Our target is nitrogen regulatory protein P-II from Nitrospirota: MQMLMIVFRSSLKERVDELLRDCDVRQFTEINEAVGQGQSGPAEGAQFYPGTNTIVLVALDDAHVEKVAQAVQAWCRQVEDHPGWQRPSIRVFAFPCTQIA

We start from this 94-residue minibinder: GRILPDGRILVPIRLYDGEIIEILVENKDQARAVSYAAEVVKDLGMNPSADDTVKLMERVLVEFKKSGKSVDEFIKHSGMLIAKIAFEVYDESQ

Computed backbone of the complex, before any changes:
Amino acid sequence: MQMLMIVFRSSLKERVDELLRDCDVRQFTEINEAVGQGQSGPAEGAQFYPGTNTIVLVALDDAHVEKVAQAVQAWCRQVEDHPGWQRPSIRVFAFPCTQIA
Amino acid sequence: GRILPDGRILVPIRLYDGEIIEILVENKDQARAVSYAAEVVKDLGMNPSADDTVKLMERVLVEFKKSGKSVDEFIKHSGMLIAKIAFEVYDESQ
Repeated sequence: MQMLMIVFRSSLKERVDELLRDCDVRQFTEINEAVGQGQSGPAEGAQFYPGTNTIVLVALDDAHVEKVAQAVQAWCRQVEDHPGWQRPSIRVFAFPCTQIA
Repeated sequence: GRILPDGRILVPIRLYDGEIIEILVENKDQARAVSYAAEVVKDLGMNPSADDTVKLMERVLVEFKKSGKSVDEFIKHSGMLIAKIAFEVYDESQ
């Protein structure tokens, strides 16, 4: 069993929700409007819409973790196949865990 | 962004290459909608041309006005719509 920590720009929430639904992830904890500092600092135009991060936490078995990881990786590859495009602003971390209660 | 004498607003949008374009909008709510759309495009990793960005923002503003929603409600529910429009504009330019 692994804990997935999915960190993404809050603007991507609907797409991440769709990805999780398509992967049969139905129950998770979400931390909204987290403040974070990216590599490039504040974006131009932030005076009208300052962005935030969202964090999803979910414990899954290894096979289910692999399904989610493959879906995120496929999304990143599909975007990066376009000349001059970069990966989506999403990071997925997984660490071993045991559910005690 | 700059407020013009007639009250309209020029919203700066930074492209990945550092070019800044300006989108003319009628009010602060439209400025917020366009700025949110720019955030969605950037966070998806897309890098539309300046021309495609203008087309995208024109269509987003049409959808925002047509929705009748407050800008807060539009932002809350439009991320997938904006992504769809951005891909459509890109595909049309290929």

All structures here are computed, and all outcomes come from comparing predicted interfaces rather than from measurement.

Let's begin with Asp43→Asn in the binder's first helix. The aspartate forms a salt bridge with the target's Arg9, hydrogen-bonds to its Ser11, rests against its Leu12 and pairs backbones with its Ser89. From what the model says, this substitution likely diminishes binding severely. The candidate cannot be placed reliably on the target. Asparagine has nearly the same shape, so the missing charge is the probable cause. The starting design remains our template, the best design so far.

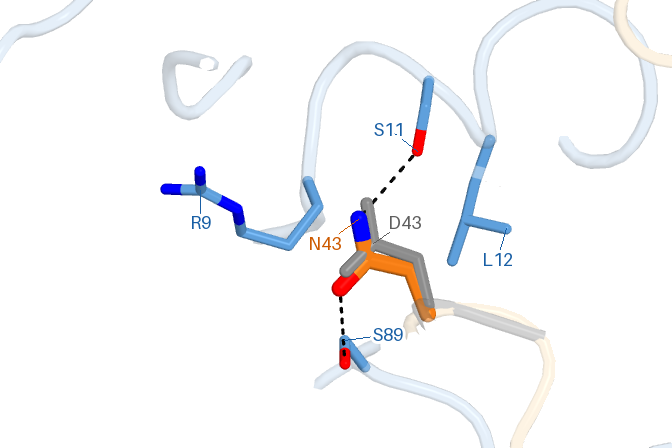
Asp43→Asn beside target Arg9, Ser11, Leu12 and Ser89, with the old side chain gray, the new one orange and target residues blue. Each close-up shows one of several predicted models, with close polar atoms joined by dashes; the discussion ignores those that don't recur across predictions.

The next candidate combines Asp43→Leu with Ser35→Met, at a serine that only grazes target Gly45, Phe48 and Tyr49. Assuming the binder acquires both, we expect a far less stable complex. Again no dependable arrangement emerges. Losing the salt bridge would explain this, though the methionine may contribute.

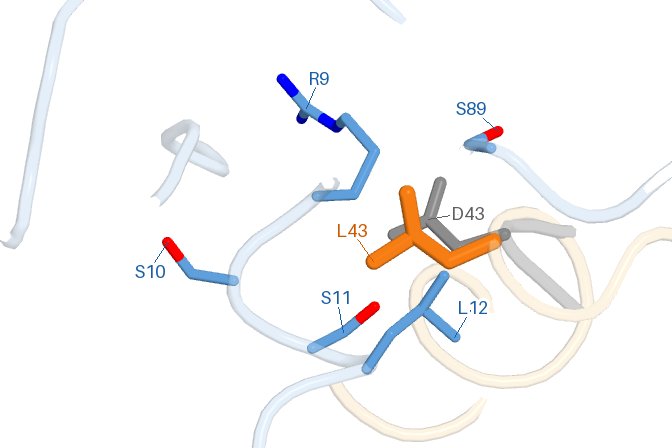
Asp43→Leu, laid onto the template's pose, with target Arg9, Ser11, Leu12 and Ser89.

Now take Met80→Asn in the third helix, where methionine lies against target Glu14 and hydrogen-bonds to it through the backbone. The substitution is predicted to be favorable for binding. Asparagine keeps both contacts and adds a hydrogen bond to target Glu18, so a small amide seems to suit this charged patch. This becomes the template.

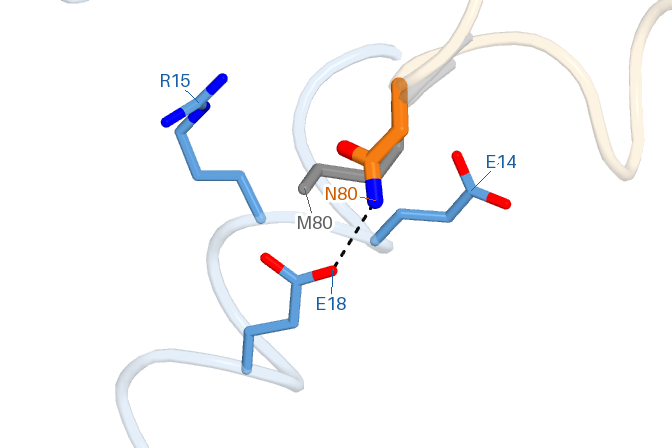
Met80→Asn with target Glu14, Arg15 and Glu18.

Lys28→Glu and Tyr36→Phe arrive together in the first helix. The lysine has no steady partner, while the tyrosine touches target Ser11 and Tyr49. According to the model, the pair likely enhances binding. Glu28 now meets target Phe48 and Phe36 keeps the ring's contacts, although binder Asn80 loses its bond to target Glu18. We cannot credit either substitution alone, and both go into the template.

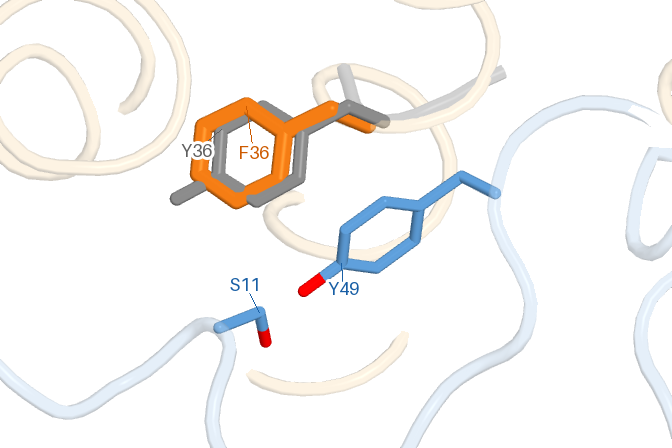
Tyr36→Phe with target Ser11 and Tyr49.

What about Ile75→Phe, where the third helix leans on target Tyr49? With this substitution, the complex is predicted to be about as stable as before. Phenylalanine touches the same tyrosine, and its larger ring apparently adds little. We keep isoleucine.

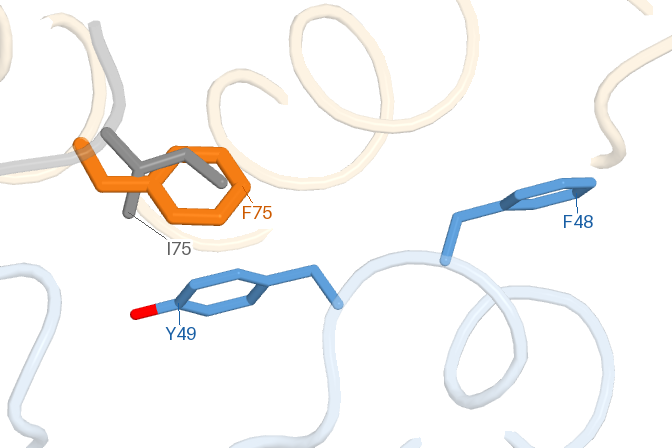
Ile75→Phe with target Phe48 and Tyr49.

In the same helix, we pair Asn80→His with Phe87→Arg. The asparagine contacts target Glu14, and the phenylalanine rests on target Trp85. The combination is computed to be unfavorable for binding. Histidine retains Glu14 and reaches target Arg15, but Arg87 only brushes target His82 and Trp85. Lost aromatic packing is a plausible cause, though the two effects are not separated. The template stands.

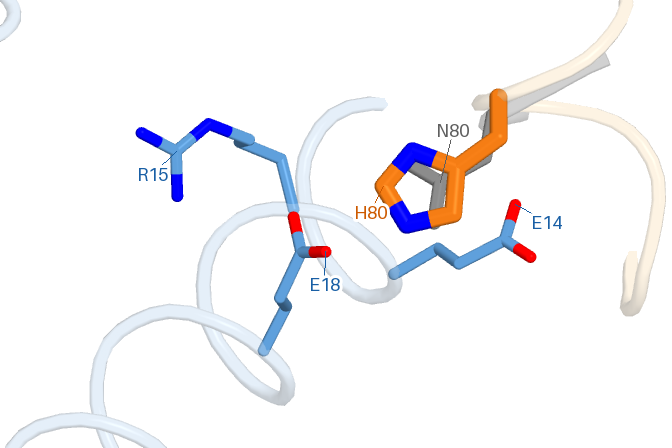
Asn80→His with target Glu14, Arg15 and Glu18.

Next come Asp43→Ser and Ile75→Thr, replacing the salt-bridge partner of target Arg9 and a neighbor of target Tyr49. The model suggests that they likely diminish binding. Serine preserves the hydrogen bonds to target Ser11 and Ser89, and threonine still touches Tyr49, but the salt bridge is gone. All three candidates without that charge fare worse, which suggests it matters, although threonine may share the blame here. We take neither.

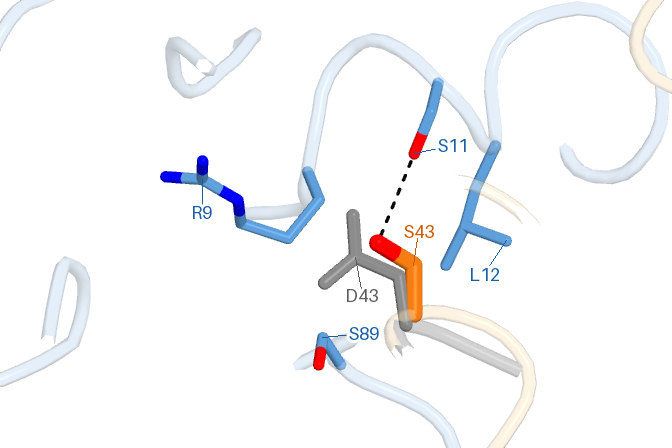
Asp43→Ser with target Arg9, Ser11, Leu12 and Ser89.

Consider Phe36→Leu with Tyr90→Leu. The first ring lies against target Ser11 and Tyr49, and the second, in the third helix, against target His82 and Trp85. If the binder acquires both, the modelled complex will be much less stable. Leu36 retains only Tyr49, and Leu90 only Trp85. A broad ring may span two neighbors where leucine cannot, though we don't know which loss matters more. Both rings stay.

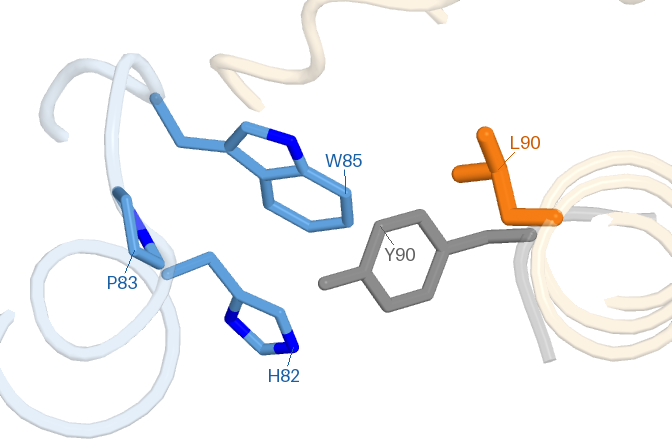
Tyr90→Leu with target His82, Pro83 and Trp85.

One position along, Asp91→Glu changes a residue with no lasting target contact. The prediction is neutral for binding. Glutamate finds no partner either, presumably leaving the interface as it is, and the template is unchanged.

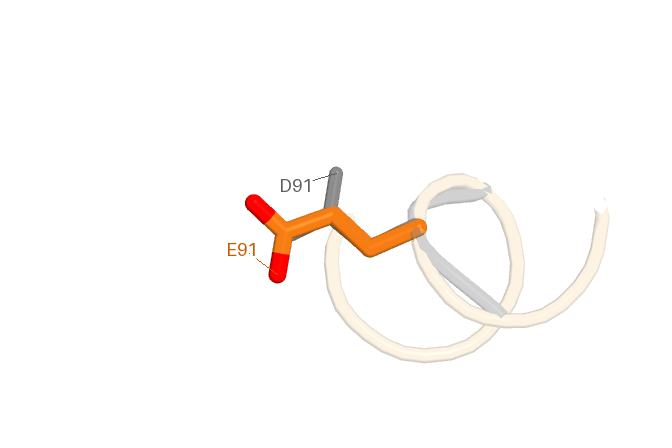
Asp91→Glu, with no target residue close enough to be drawn.

Now we move to the loop after the first helix for Met46→Ala. The methionine sits against target Trp85. From what the model says, this likely enhances binding. Alanine still touches Trp85, while binder Val40 gains contact with target Ser11 and binder Phe87 with target His82. Some packing is lost, between binder Asp43 and target Ser89 and between binder Leu44 and target Leu12. Perhaps the smaller side chain lets the surfaces settle into a better fit. Ala46 joins the template.

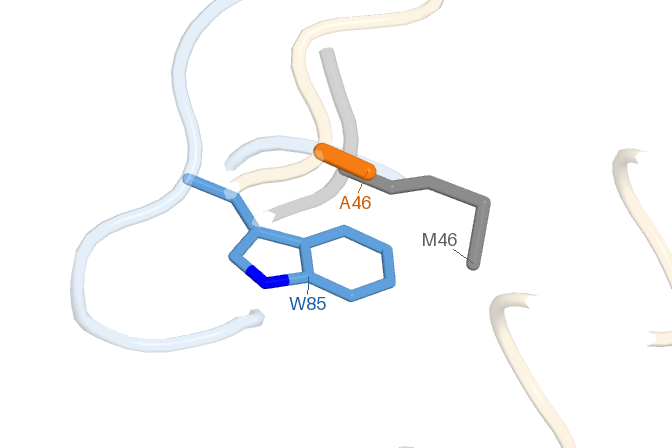
Met46→Ala with target Trp85.

In the second strand, Pro12→Asn replaces a proline that touches target Glu44. Given this substitution, we expect a complex about as stable as before. Asparagine makes no consistent contact, suggesting that the proline's contact contributes little. We stay with the template.

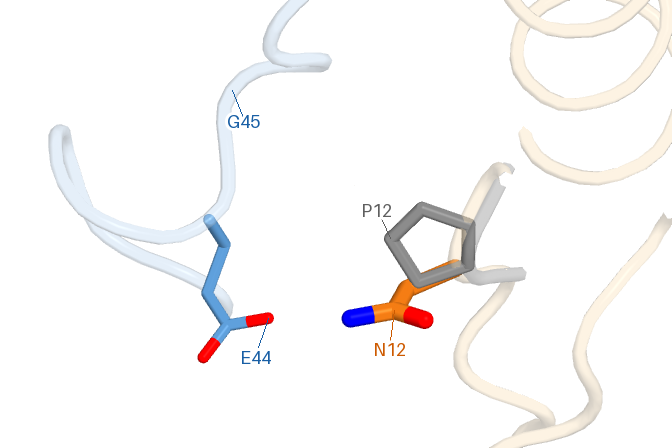
Pro12→Asn with target Glu44 and Gly45.

Another candidate carries Ala46→Trp and Asn80→Arg. Alanine touches target Trp85, and in the current template the asparagine hydrogen-bonds to the target's Glu14, Glu18 and Arg15 backbone. The pair is predicted to be unfavorable for binding. Trp46 still meets Trp85, and Arg80 forms a salt bridge with Glu18 but loses the Arg15 bond. Binder Tyr16 also stops packing against target Gln86, and binder Asn47 loses its bond to target Gly84. Extra bulk at either site may disturb the fit, and neither substitution is kept.

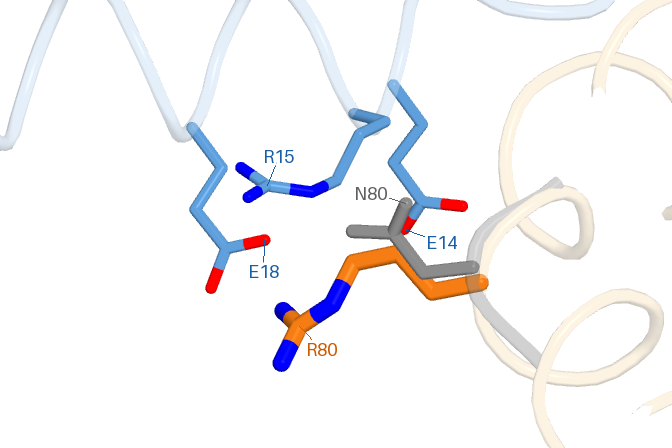
Asn80→Arg with target Glu14, Arg15 and Glu18.

Back in the first helix, Ser35→Leu alters a serine that now rests on target Phe48. By the model's account, it likely has no real effect on binding. Yet the binder shifts: leucine meets target Pro42, binder Ile9 and Val11 leave Phe48, and binder Gly1 loses its bond to target Gln47. The contacts don't explain why this costs so little. Serine stays.

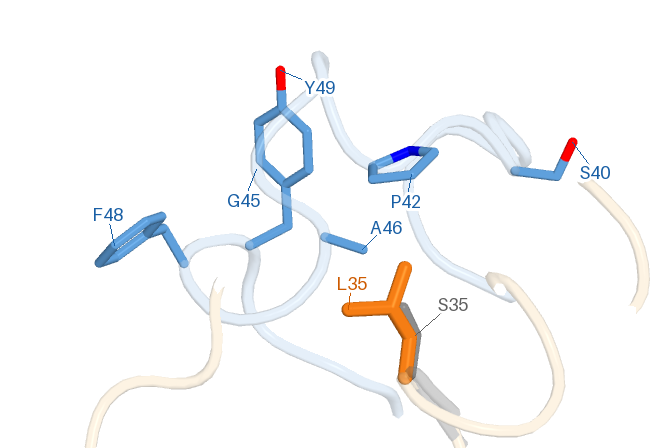
Ser35→Leu with target Pro42, Gly45, Phe48 and Tyr49.

Ile20→Thr lies in the third strand, where isoleucine just skims target Glu44. Assuming the binder acquires it, the predicted stability is much the same. Threonine has no regular partner, and binder Lys42 is no longer near the like charge of target Arg9. The position seems peripheral, and the template holds.

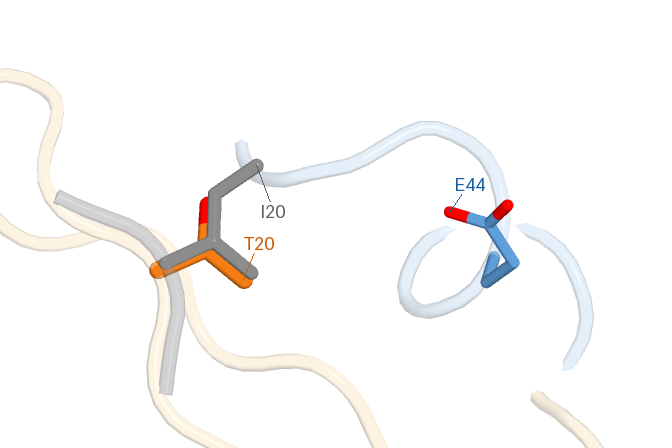
Ile20→Thr with target Glu44.

Now consider Ile9→Met, at a second-strand contact with target Phe48. This is computed to be neutral for binding. Methionine lies against the same ring, so either hydrophobic side chain appears adequate. We retain isoleucine.

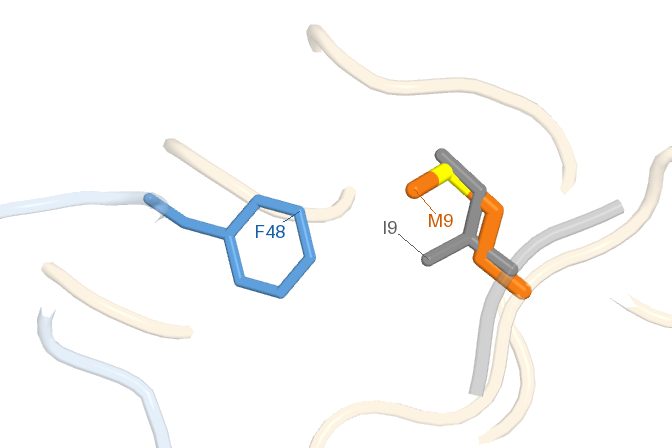
Ile9→Met with target Phe48.

At the end of the first helix, Leu44→Gly changes a residue touching target Trp75 and Val79. The model indicates that binding is likely unaffected. Glycine makes only glancing contacts, while binder Glu39 trades packing against target Ser11 for a backbone hydrogen bond to it. That may compensate, but the template keeps leucine.

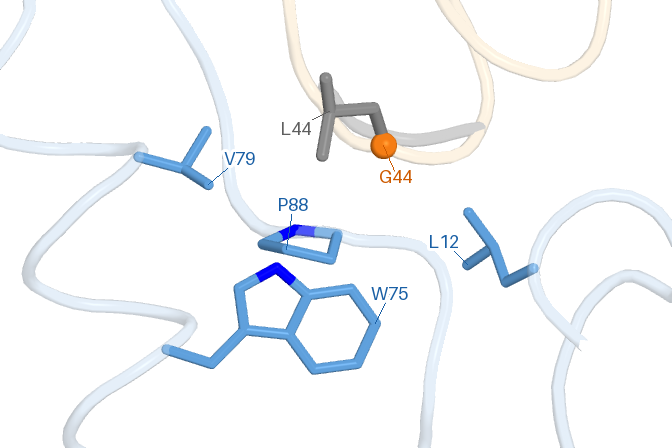
Leu44→Gly with target Leu12, Trp75, Val79 and Pro88.

Earlier in that helix, Arg32→Met replaces another neighbor of target Phe48. With methionine there, the modelled complex is about as stable as before. The new side chain only grazes target Phe48 and Tyr49, so arginine's contact looks dispensable. We don't carry the substitution forward.

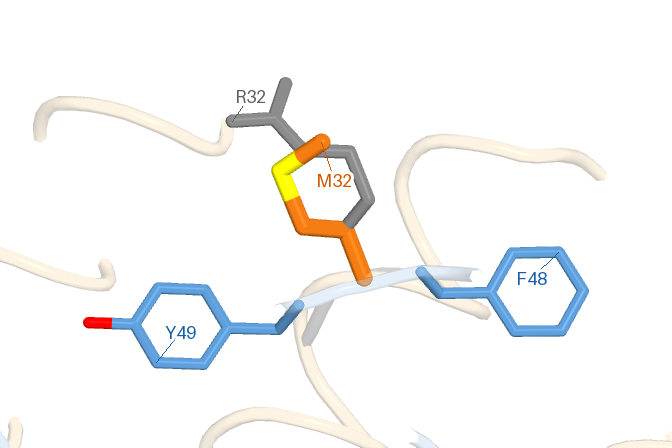
Arg32→Met with target Phe48 and Tyr49.

Ser35→Arg returns us to the serine beside target Phe48. The substitution is predicted to be neutral for binding. Arginine lies against target Tyr49 and, as with leucine, binder Gly1, Ile9 and Val11 lose their contacts. This edge of the interface may tolerate several arrangements. The template is unchanged.

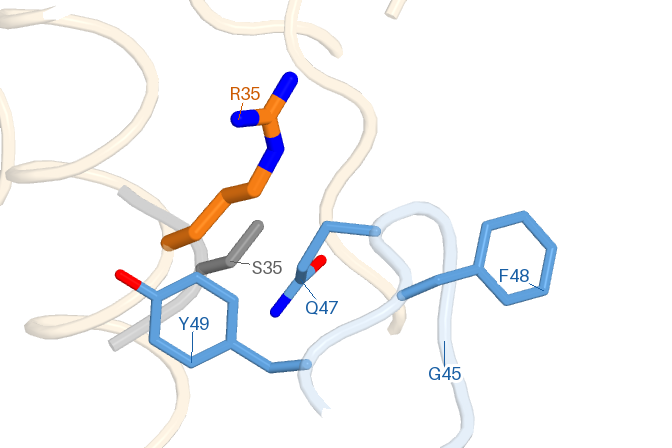
Ser35→Arg with target Gly45, Gln47, Phe48 and Tyr49.

Our best design, then, carries Lys28→Glu, Tyr36→Phe, Met46→Ala and Met80→Asn. Its interface is confidently modelled, and it is predicted to bind far better than the start.

Here is its sequence: GRILPDGRILVPIRLYDGEIIEILVENEDQARAVSFAAEVVKDLGANPSADDTVKLMERVLVEFKKSGKSVDEFIKHSGNLIAKIAFEVYDESQ

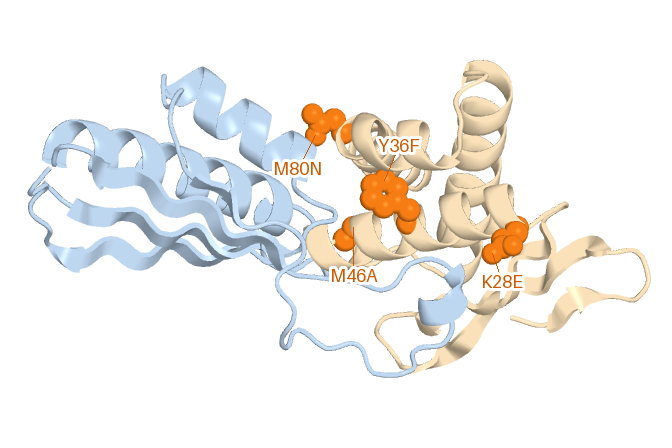
The whole final complex, with the target pale blue, the binder pale orange and side chains that differ from the start as orange spheres.

So what does this target want? Most clearly, the predictions favor aspartate at binder position 43, facing target Arg9 and Ser11. They also favor aromatic rings at binder position 36, against target Tyr49, and at 87 and 90, against target His82 and Trp85, although that evidence comes from paired substitutions, as does the case for binder Glu28. Single substitutions support a small alanine at 46, beside target Trp85, and a hydrogen-bonding asparagine at 80, beside target Glu14 and Glu18.

Binder positions 9, 32 and 35, around target Phe48, appear more forgiving. What the predictions discourage is removing the charge at 43, trading the aromatic rings for leucine or arginine, and putting bulky side chains at 46 and 80 together.